# Substitutions in a minibinder against a Gemmataceae RelE/ParE family toxin

The target is a type II toxin-antitoxin system RelE/ParE family toxin from Gemmataceae.

Target sequence: MAPERTIHKSEVATADLTELADHFLERAGPAVALRFLDAAEHAFEQLVAMPRIGAVLGLDELPYEDIRRWQIDGFGRLMILYREVADGVEVIRVLHAARDIPAVLRTVPA

Starting binder sequence: QGLSREEELRRMEEEYDQLMASVARGLAQFGRMIASAKSEESREELEEDMERFWDKAQKWALEMLAQIRKLRAAQ

A model of the two together, with the target as the first chain:
């Protein structure tokens, strides 16, 4: 049986995506919001296909040592924080690259 | 984990409500754009975009409902 790789989204990552979609809807209209949803879906497909494609962040605080980042094509200021797990990837956060990453990660349950 | 299952359920329900409110606003915006479309080509493109928007939103909504059902079944 070939292993099926799965994308898991944390509750906080789901909230991040909803807030971003709503932001684009309000600020740029529904066509831009739709493009964001398409781009995010494409990025998740890339991660499932190649879990190690993103750069390791290099944080030395547990449990964050294995967190990687990957950008969303067409939305270059947005990045996906994720980690490789046994059956695929776990998406931890979706944020603007300017955010204080260590501080944001400390508010997410491990 | 530090967060109770009751708090996880409440947060997921709030996120579901927020998603559905955003979906309603997006559909309303598409409706206005379609009503204002100046060409049949523009109108058709907007209608296709609205359908894709709804399809993706519905997929997300079903995923969240499945998660809510799991949390409710646990407690």
């Amino acid at each position: 049986m070939a292993p099926e790789r799965t994308i898991h989204k944390s509750e906080v990552a789901t909230a991040d995506l909803t807030e971003l979609a709503d932001h684009f809807l309000e600020r740029a209209g529904p066509a831009v919001a739709l493009r964001f949803l398409d781009a995010a879906e494409h990025a998740f497909e890339q991660l499932v296909a190649m879990p190690r494609i993103g750069a390791v962040l290099g944080l030395d605080e547990l449990p964050y040592e294995d967190i990687r980042r990957w950008q969303i094509d067409g939305f270059g200021r947005l990045m996906i924080l994720y980690r490789e797990v046994a059956d695929g990837v776990e998406v931890i956060r979706v944020l603007h690259a300017a955010r204080d990453i260590p501080a944001v990660l400390r508010t997410v349950p491990a | 984990q530090g967060l109770s299952r009751e708090e996880e359920l409440r947060r997921m329900e709030e996120e579901y409500d927020q998603l559905m409110a955003s979906v309603a606003r997006g559909l309303a915006q598409f409706g206005r754009m379609i009503a204002s479309a100046k060409s049949e080509e523009s109108r058709e493109e907007l209608e296709e975009d609205m359908e894709r928007f709804w399809d993706k939103a519905q997929k997300w909504a079903l995923e969240m409902l499945a998660q809510i059902r799991k949390l409710r079944a646990a407690q």

All structures and outcomes here are computed rather than measured, and real binding may differ.

## p.Leu19Asn + p.Glu63Gln

Binder Leu19, in helix 1, grazes target Thr18, while Glu63, in helix 2, lightly touches target Lys9. With both replaced, the design is a poorer predicted binder than the start, which remains the running best. It cannot be placed confidently on the target. Losing a hydrophobic side chain or a negative charge near the lysine could be responsible.

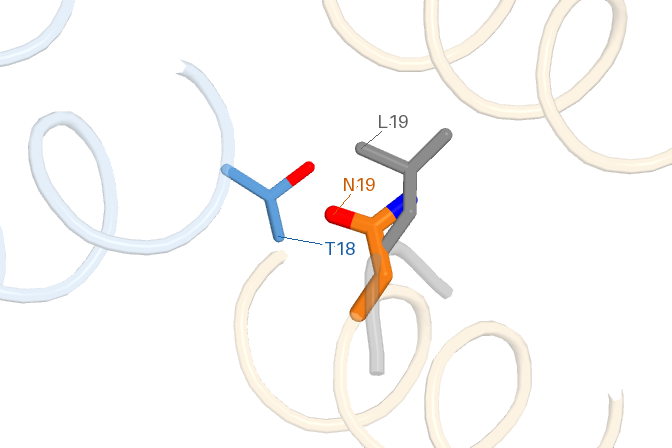
p.Leu19Asn beside target Thr18, with the old side chain gray, the new one orange and target residues blue. Only one of the repeated predictions is pictured each time, with dashes for its possible hydrogen bonds; only those that persist from model to model count as bonds in the text.

## p.Gln18Leu

Gln18, in the binder's first helix, only brushes target Thr18. The model finds the leucine design more likely to bind, and it becomes the running best. Leu18 packs against Thr18, probably giving the threonine's methyl group a better nonpolar partner.

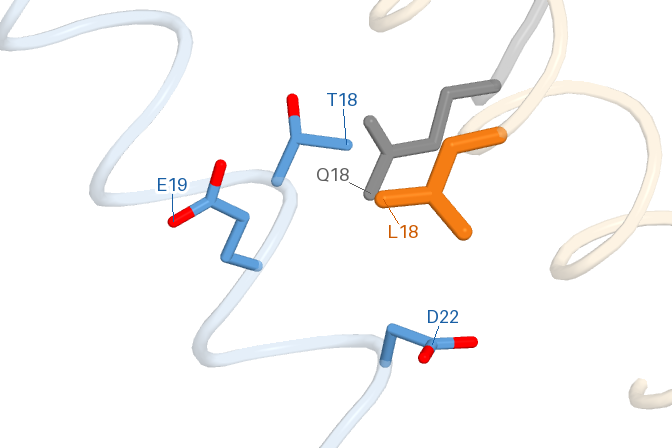
p.Gln18Leu with target Thr18, Glu19 and Asp22.

## p.Ser22Leu + p.Gly26Trp

In helix 1, binder Ser22 hydrogen-bonds to target Asp22, and Gly26 lies just within reach of target Leu25 and Pro30. This design is a far poorer predicted binder and is dropped. No reliable pose emerges. Leucine cannot make the serine's hydrogen bond, and tryptophan may be too large for the glycine's space.

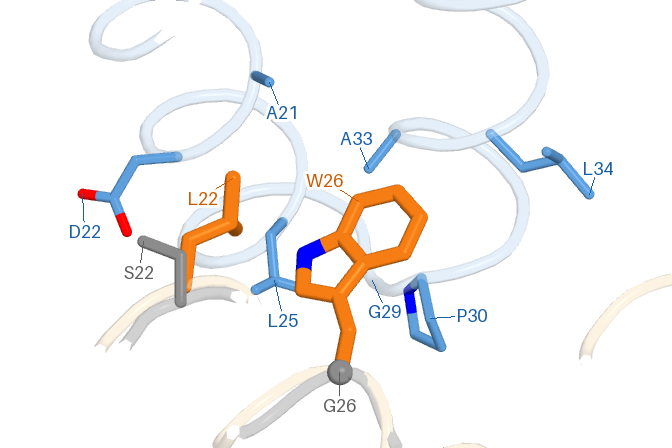
p.Ser22Leu and p.Gly26Trp laid onto the earlier pose, near target Asp22, Leu25 and Pro30.

## p.Glu15Tyr + p.Leu18Lys + p.Ser22Thr

Along binder helix 1, Glu15 packs on target Ala15 near the like-charged Glu19, Leu18 rests on target Thr18, and Ser22 hydrogen-bonds to target Asp22. Together the substitutions give a better predicted binder, the new running best. Tyr15 and Lys18 keep the packing, and Thr22 keeps the hydrogen bond. Removing an acid and adding a base plausibly suits this acidic target helix, though no substitution can be credited alone.

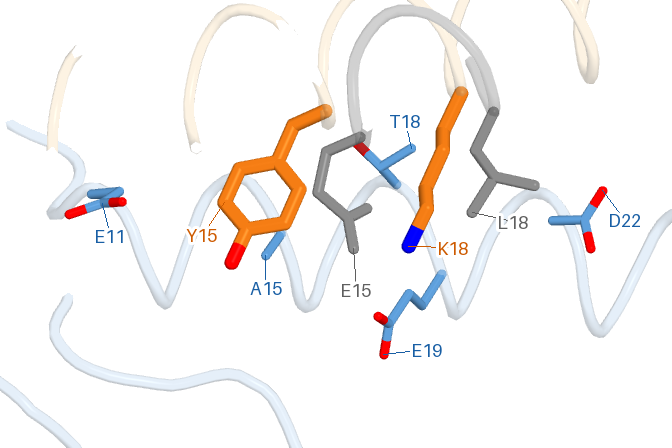
p.Glu15Tyr and p.Leu18Lys facing target Ala15, Thr18, Glu19 and Asp22.

## p.Met33Gln + p.Gln67Met

Binder Met33, in helix 1, packs on target Pro30, and Gln67, in helix 2, skims target Lys9 and Thr14. By the model, this design is more likely to bind, so both substitutions are carried forward. Gln33 and Met67 touch the same residues as their predecessors, leaving the gain unexplained.

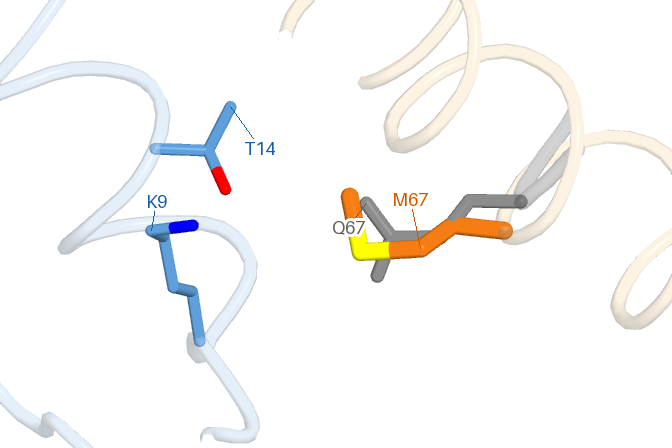
p.Gln67Met near target Lys9 and Thr14.

## p.Glu8Pro + p.Gln29His + p.Phe30Arg

Binder Glu8 lies against the like-charged target Glu11. Farther along helix 1, Gln29 packs on target Leu25 and Pro30, and Phe30 on that same proline. The design is much less likely to bind, by the model, and is set aside. Its position on the target is uncertain. Proline may disrupt the helix, and arginine may be a poor replacement for an aromatic ring at a nonpolar patch.

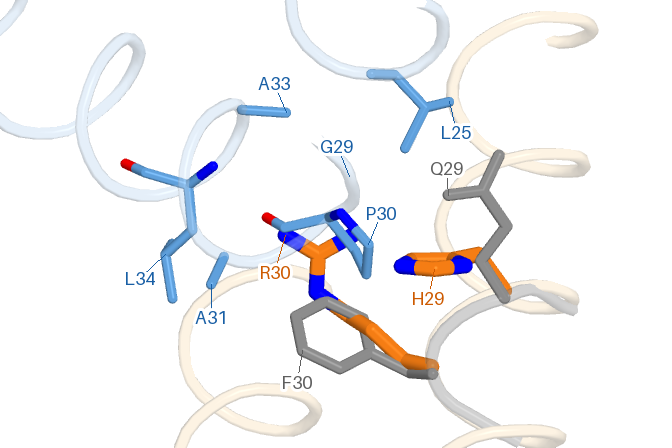
p.Gln29His and p.Phe30Arg laid onto the earlier pose, around target Leu25, Pro30 and Leu34.

## p.Leu19Gln + p.Gly26Ser

Binder Leu19 makes marginal contact with target Thr18, as Gly26 does with target Leu25 and Pro30. The result is a much poorer predicted binder, and the running best stands. The model finds no convincing pose. Position 19 may need a nonpolar residue, or even serine may crowd position 26.

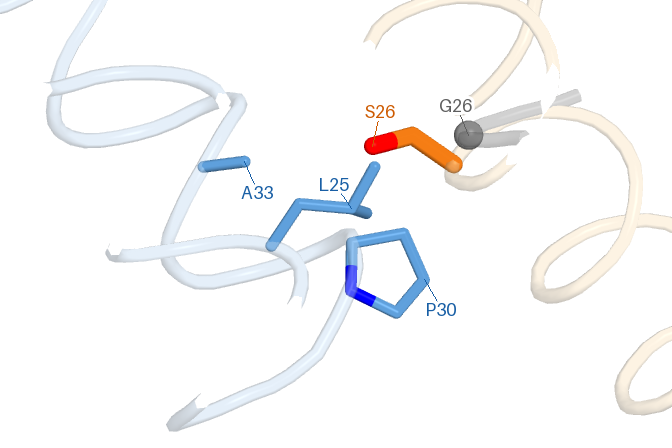
p.Gly26Ser laid onto the earlier pose, beside target Leu25, Pro30 and Ala33.

## p.Trp60Arg

Trp60, in binder helix 2, packs on target Leu17 and Leu37. Arginine makes the design less likely to bind, by the model, and is not kept. Arg60 packs on and hydrogen-bonds to target Thr14, but sits near the positive Lys9. Binder Gln29 gains a hydrogen bond to the backbone of target Leu25, while the binder loses its Thr22 hydrogen bond, its Glu63 salt bridge to target Lys9 and its Phe53 contact with target Leu34. The leucine patch apparently prefers a hydrophobic ring to a charge.

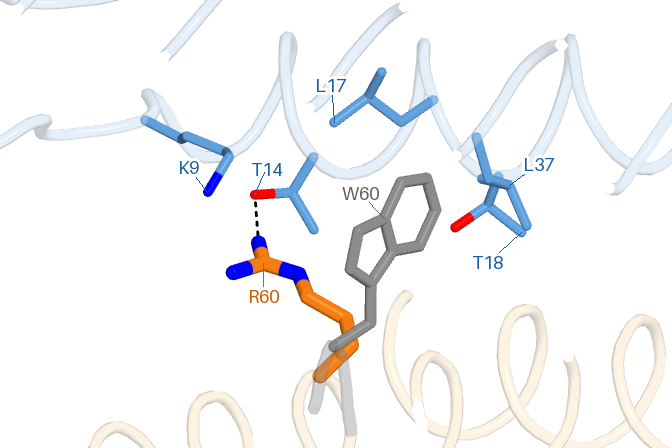
p.Trp60Arg among target Lys9, Thr14, Leu17 and Leu37.

## p.Phe30Met + p.Lys59His

Binder Phe30 rests on target Pro30, and Lys59, in helix 2, forms a salt bridge with target Glu41. Replacing both yields a far poorer predicted binder, which is discarded. Met30 still meets the proline, but binder Gln33 no longer does, and His59 has no stable partner. Either weaker packing around the proline or the lost salt bridge could contribute.

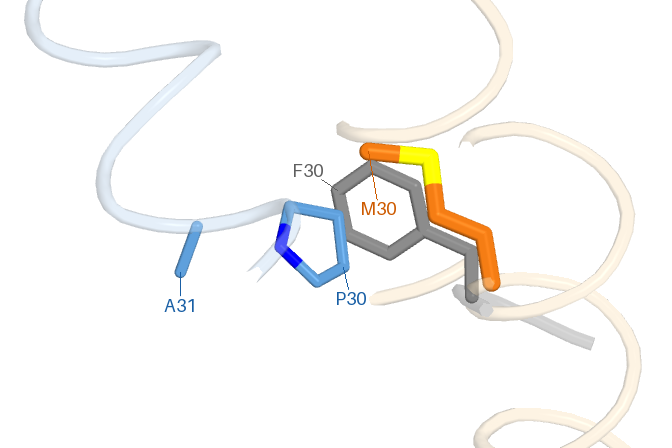
p.Phe30Met next to target Pro30 and Ala31.

## p.Leu19Phe

Binder Leu19 is still only in glancing contact with target Thr18. With phenylalanine, the design is a better predicted binder and takes over as the running best. Phe19 lightly touches target Thr18 and Ala21. Binder Thr22 and Trp60 gain packing on target Leu25 and Ala40, respectively, while Tyr15 and Lys56 lose it on target Glu11 and Leu34. The larger ring may help by adjusting how the helices sit.

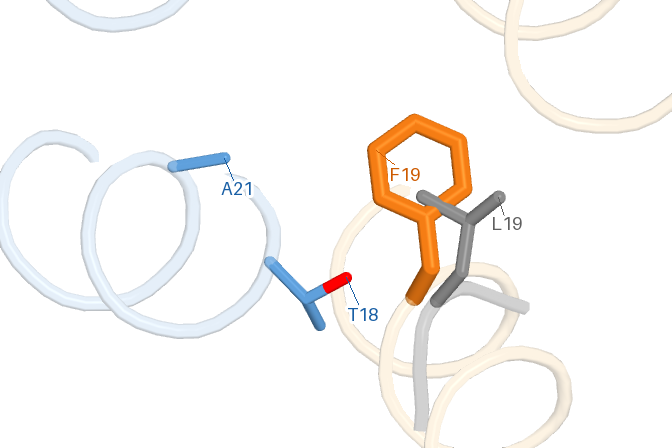
p.Leu19Phe with target Thr18 and Ala21.

## p.Gly2Leu + p.Gln33Met

Gly2, in the binder's N-terminal loop, grazes target Pro109, and Gln33 packs on target Pro30. The design is about as likely to bind as the running best, by the model, and is not adopted. Leu2 finds no lasting contact, and Met33 retains the proline, suggesting that either glutamine or methionine serves there.

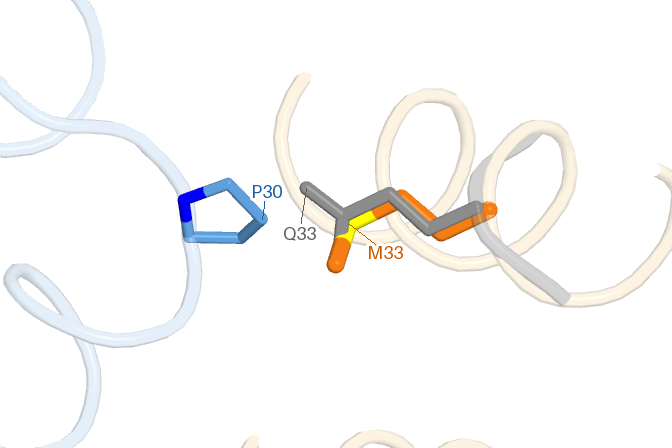
p.Gln33Met beside target Pro30.

## p.Glu8Arg + p.Gln29Met

Binder Glu8 packs against target Glu11, and Gln29 against target Leu25 and Pro30. The model rates this pair more likely to bind, making it the running best. Arg8 forms a salt bridge with Glu11, and Met29 keeps the glutamine's partners. Binder Trp60 also gains packing on target Phe36, and Met67 on target Glu11. Complementary charge and a more hydrophobic contact are both plausible causes.

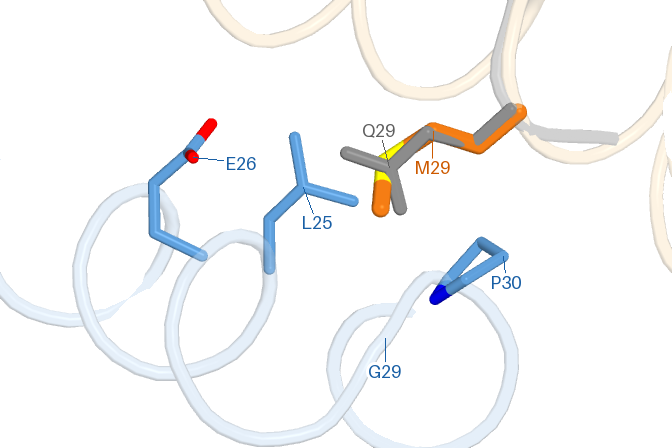
p.Gln29Met near target Leu25, Glu26 and Pro30.

## p.Arg5Val + p.Arg69Glu

Neither binder Arg5, in helix 1, nor Arg69, in helix 2, touches the target consistently. The design is an equally good predicted binder, or nearly so, and the arginines stay. The new residues also lack regular contacts, which probably explains the indifference.

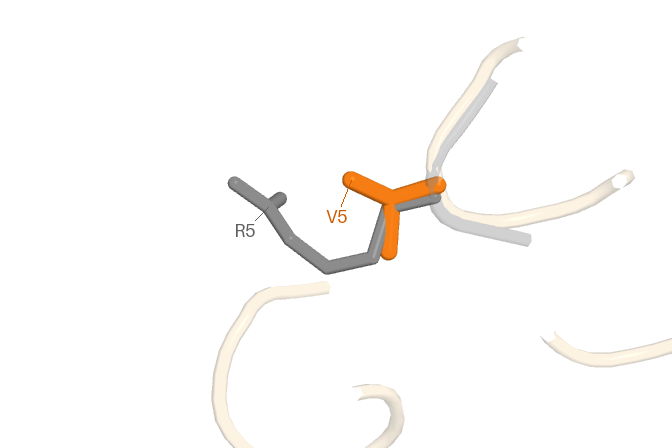
p.Arg5Val, with no target residue close enough to be drawn.

## p.Gln1Ser

The binder's first residue, Gln1, brushes target Thr107 and Pro109. Serine leaves the design about as likely to bind, by the model, and is not carried forward. Ser1 skims target Pro109 and Ala110, and such light contact between chain ends seems to matter little.

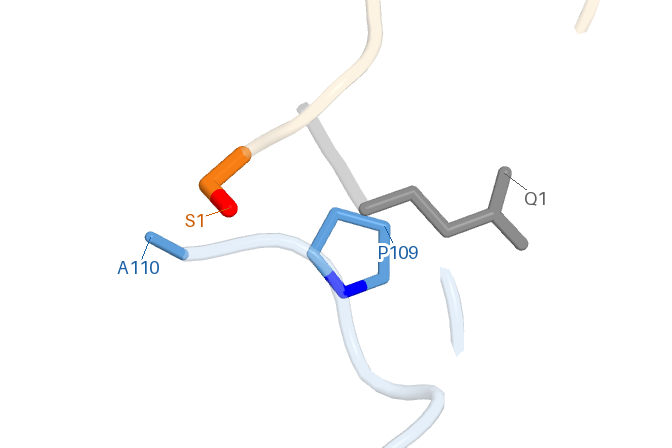
p.Gln1Ser near target Pro109 and Ala110, with the old binder laid onto the new pose.

## p.Lys59Leu

Binder Lys59 pairs with target Glu41 in a salt bridge. The leucine design is a comparable predicted binder, so the running best is unchanged. Leu59 makes no persistent contact, implying that the bridge is dispensable here. This casts suspicion on p.Phe30Met in the earlier pair, although histidine at 59 was not tested alone.

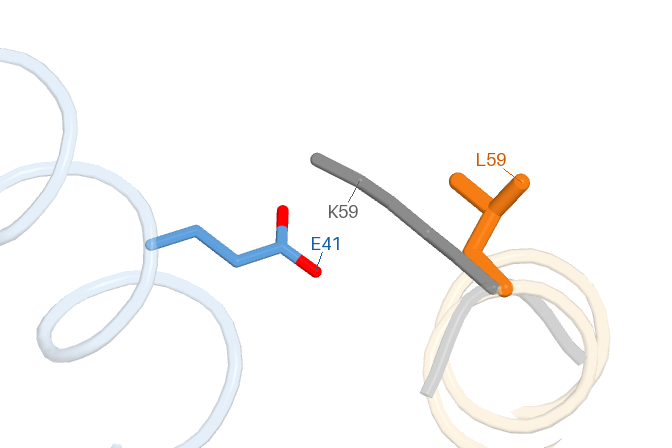
p.Lys59Leu opposite target Glu41.

## p.Trp60Phe + p.Glu63Leu

Binder Trp60 now packs on target Leu17, Phe36, Leu37, Ala40 and Glu41 and hydrogen-bonds to the last, while Glu63 forms a salt bridge with target Lys9. By the model, this design is neither more nor less likely to bind, and it is not retained. Phe60 packs on target Thr14 and Leu17, Leu63 on target Lys9, and Lys18 regains target Thr18. The new packing may offset the lost interactions.

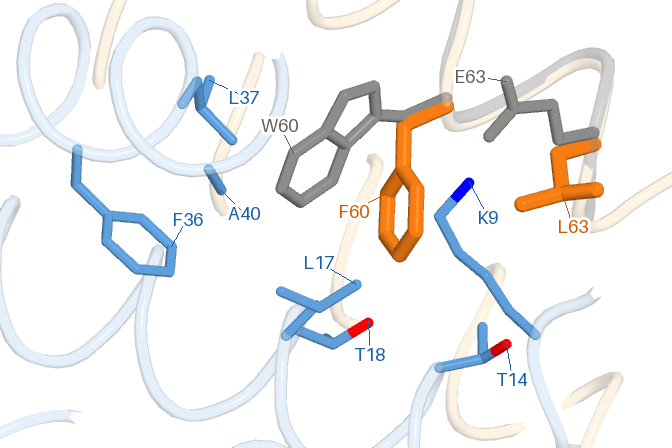
p.Trp60Phe and p.Glu63Leu among target Lys9, Thr14, Leu17 and Leu37.

## p.Gly26Leu + p.Trp60Tyr

Binder Gly26 sits at the edge of target Leu25 and Pro30, and Trp60 covers the patch around target Leu17 and Leu37. This combination is far less likely to bind, by the model, and is dropped. It has no trustworthy pose. Every design replacing Gly26 fares much worse, which suggests crowding, but each carries another substitution, and here the tyrosine hydroxyl could also be unfavorable.

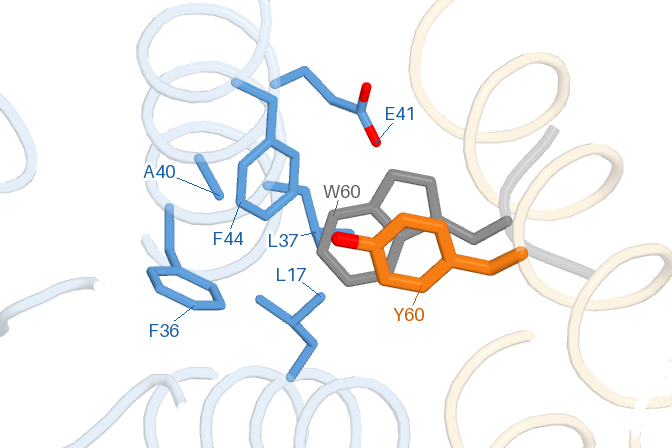
p.Trp60Tyr near target Leu17, Phe36, Leu37, Ala40 and Glu41.

## p.Met67Gln

Binder Met67 packs on target Glu11 and Thr14. Restoring glutamine gives a similar predicted binder, and the running best keeps methionine. Gln67 hydrogen-bonds to target Thr14 and the backbone of Lys9, and binder Lys18 again packs on target Thr18. Polar bonding and nonpolar packing appear interchangeable at this site.

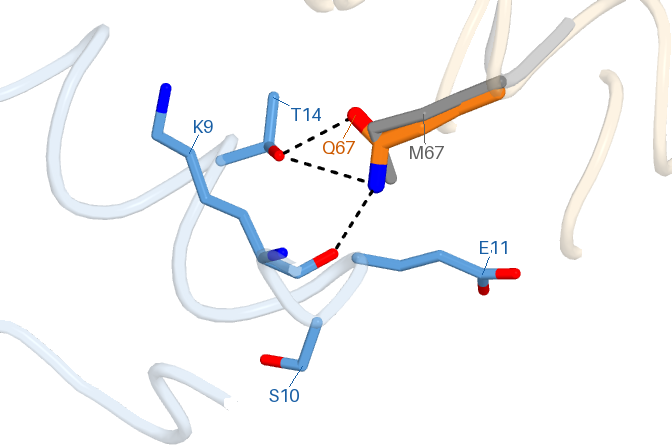
p.Met67Gln beside target Lys9, Glu11 and Thr14.

## The final design

The best design overall is the one that introduces p.Glu8Arg + p.Gln29Met. It also carries p.Glu15Tyr + p.Gln18Lys + p.Leu19Phe + p.Ser22Thr + p.Met33Gln + p.Gln67Met. It is a far better predicted binder than the start, and its interface is modelled with confidence.

Final binder sequence: QGLSREERLRRMEEYYDKFMATVARGLAMFGRQIASAKSEESREELEEDMERFWDKAQKWALEMLAMIRKLRAAQ

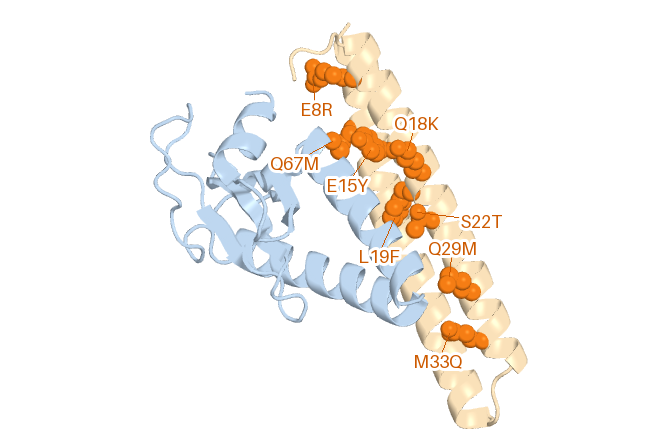
The final complex, with the target pale blue, the binder pale orange and side chains that differ from the start as orange spheres.

## What the target wants from a binder

The predictions favor a pair of helices that cover the target's hydrophobic patches and complement its acidic residues. In binder helix 1, Phe19 packs on target Thr18, Met29 on target Leu25 and Pro30, and Phe30 on that proline. In helix 2, Phe53 covers target Leu34 and Leu37, and position 60 suits a hydrophobic ring near target Leu17: tryptophan, or phenylalanine when accompanied by Leu63.

Among polar contacts, the favored designs keep a small hydroxyl residue at binder position 22 for target Asp22. Positive side chains meet the acids: binder Arg8 pairs with target Glu11, Arg25 with target Asp22 and Glu26, and Arg52 and Lys56 with target Asp38. Positions 25, 52, 53 and 56 were never varied, so their roles rest on the modelled structure alone. Binder positions 1, 2, 5, 33, 59, 67 and 69 appear more tolerant.

The predictions disfavor arginine at binder position 60. On the weaker evidence of combined substitutions, they also argue against replacing Gly26 or Phe30, placing a polar amide at 19, or keeping acids at 8 and 15, close to the target's glutamates.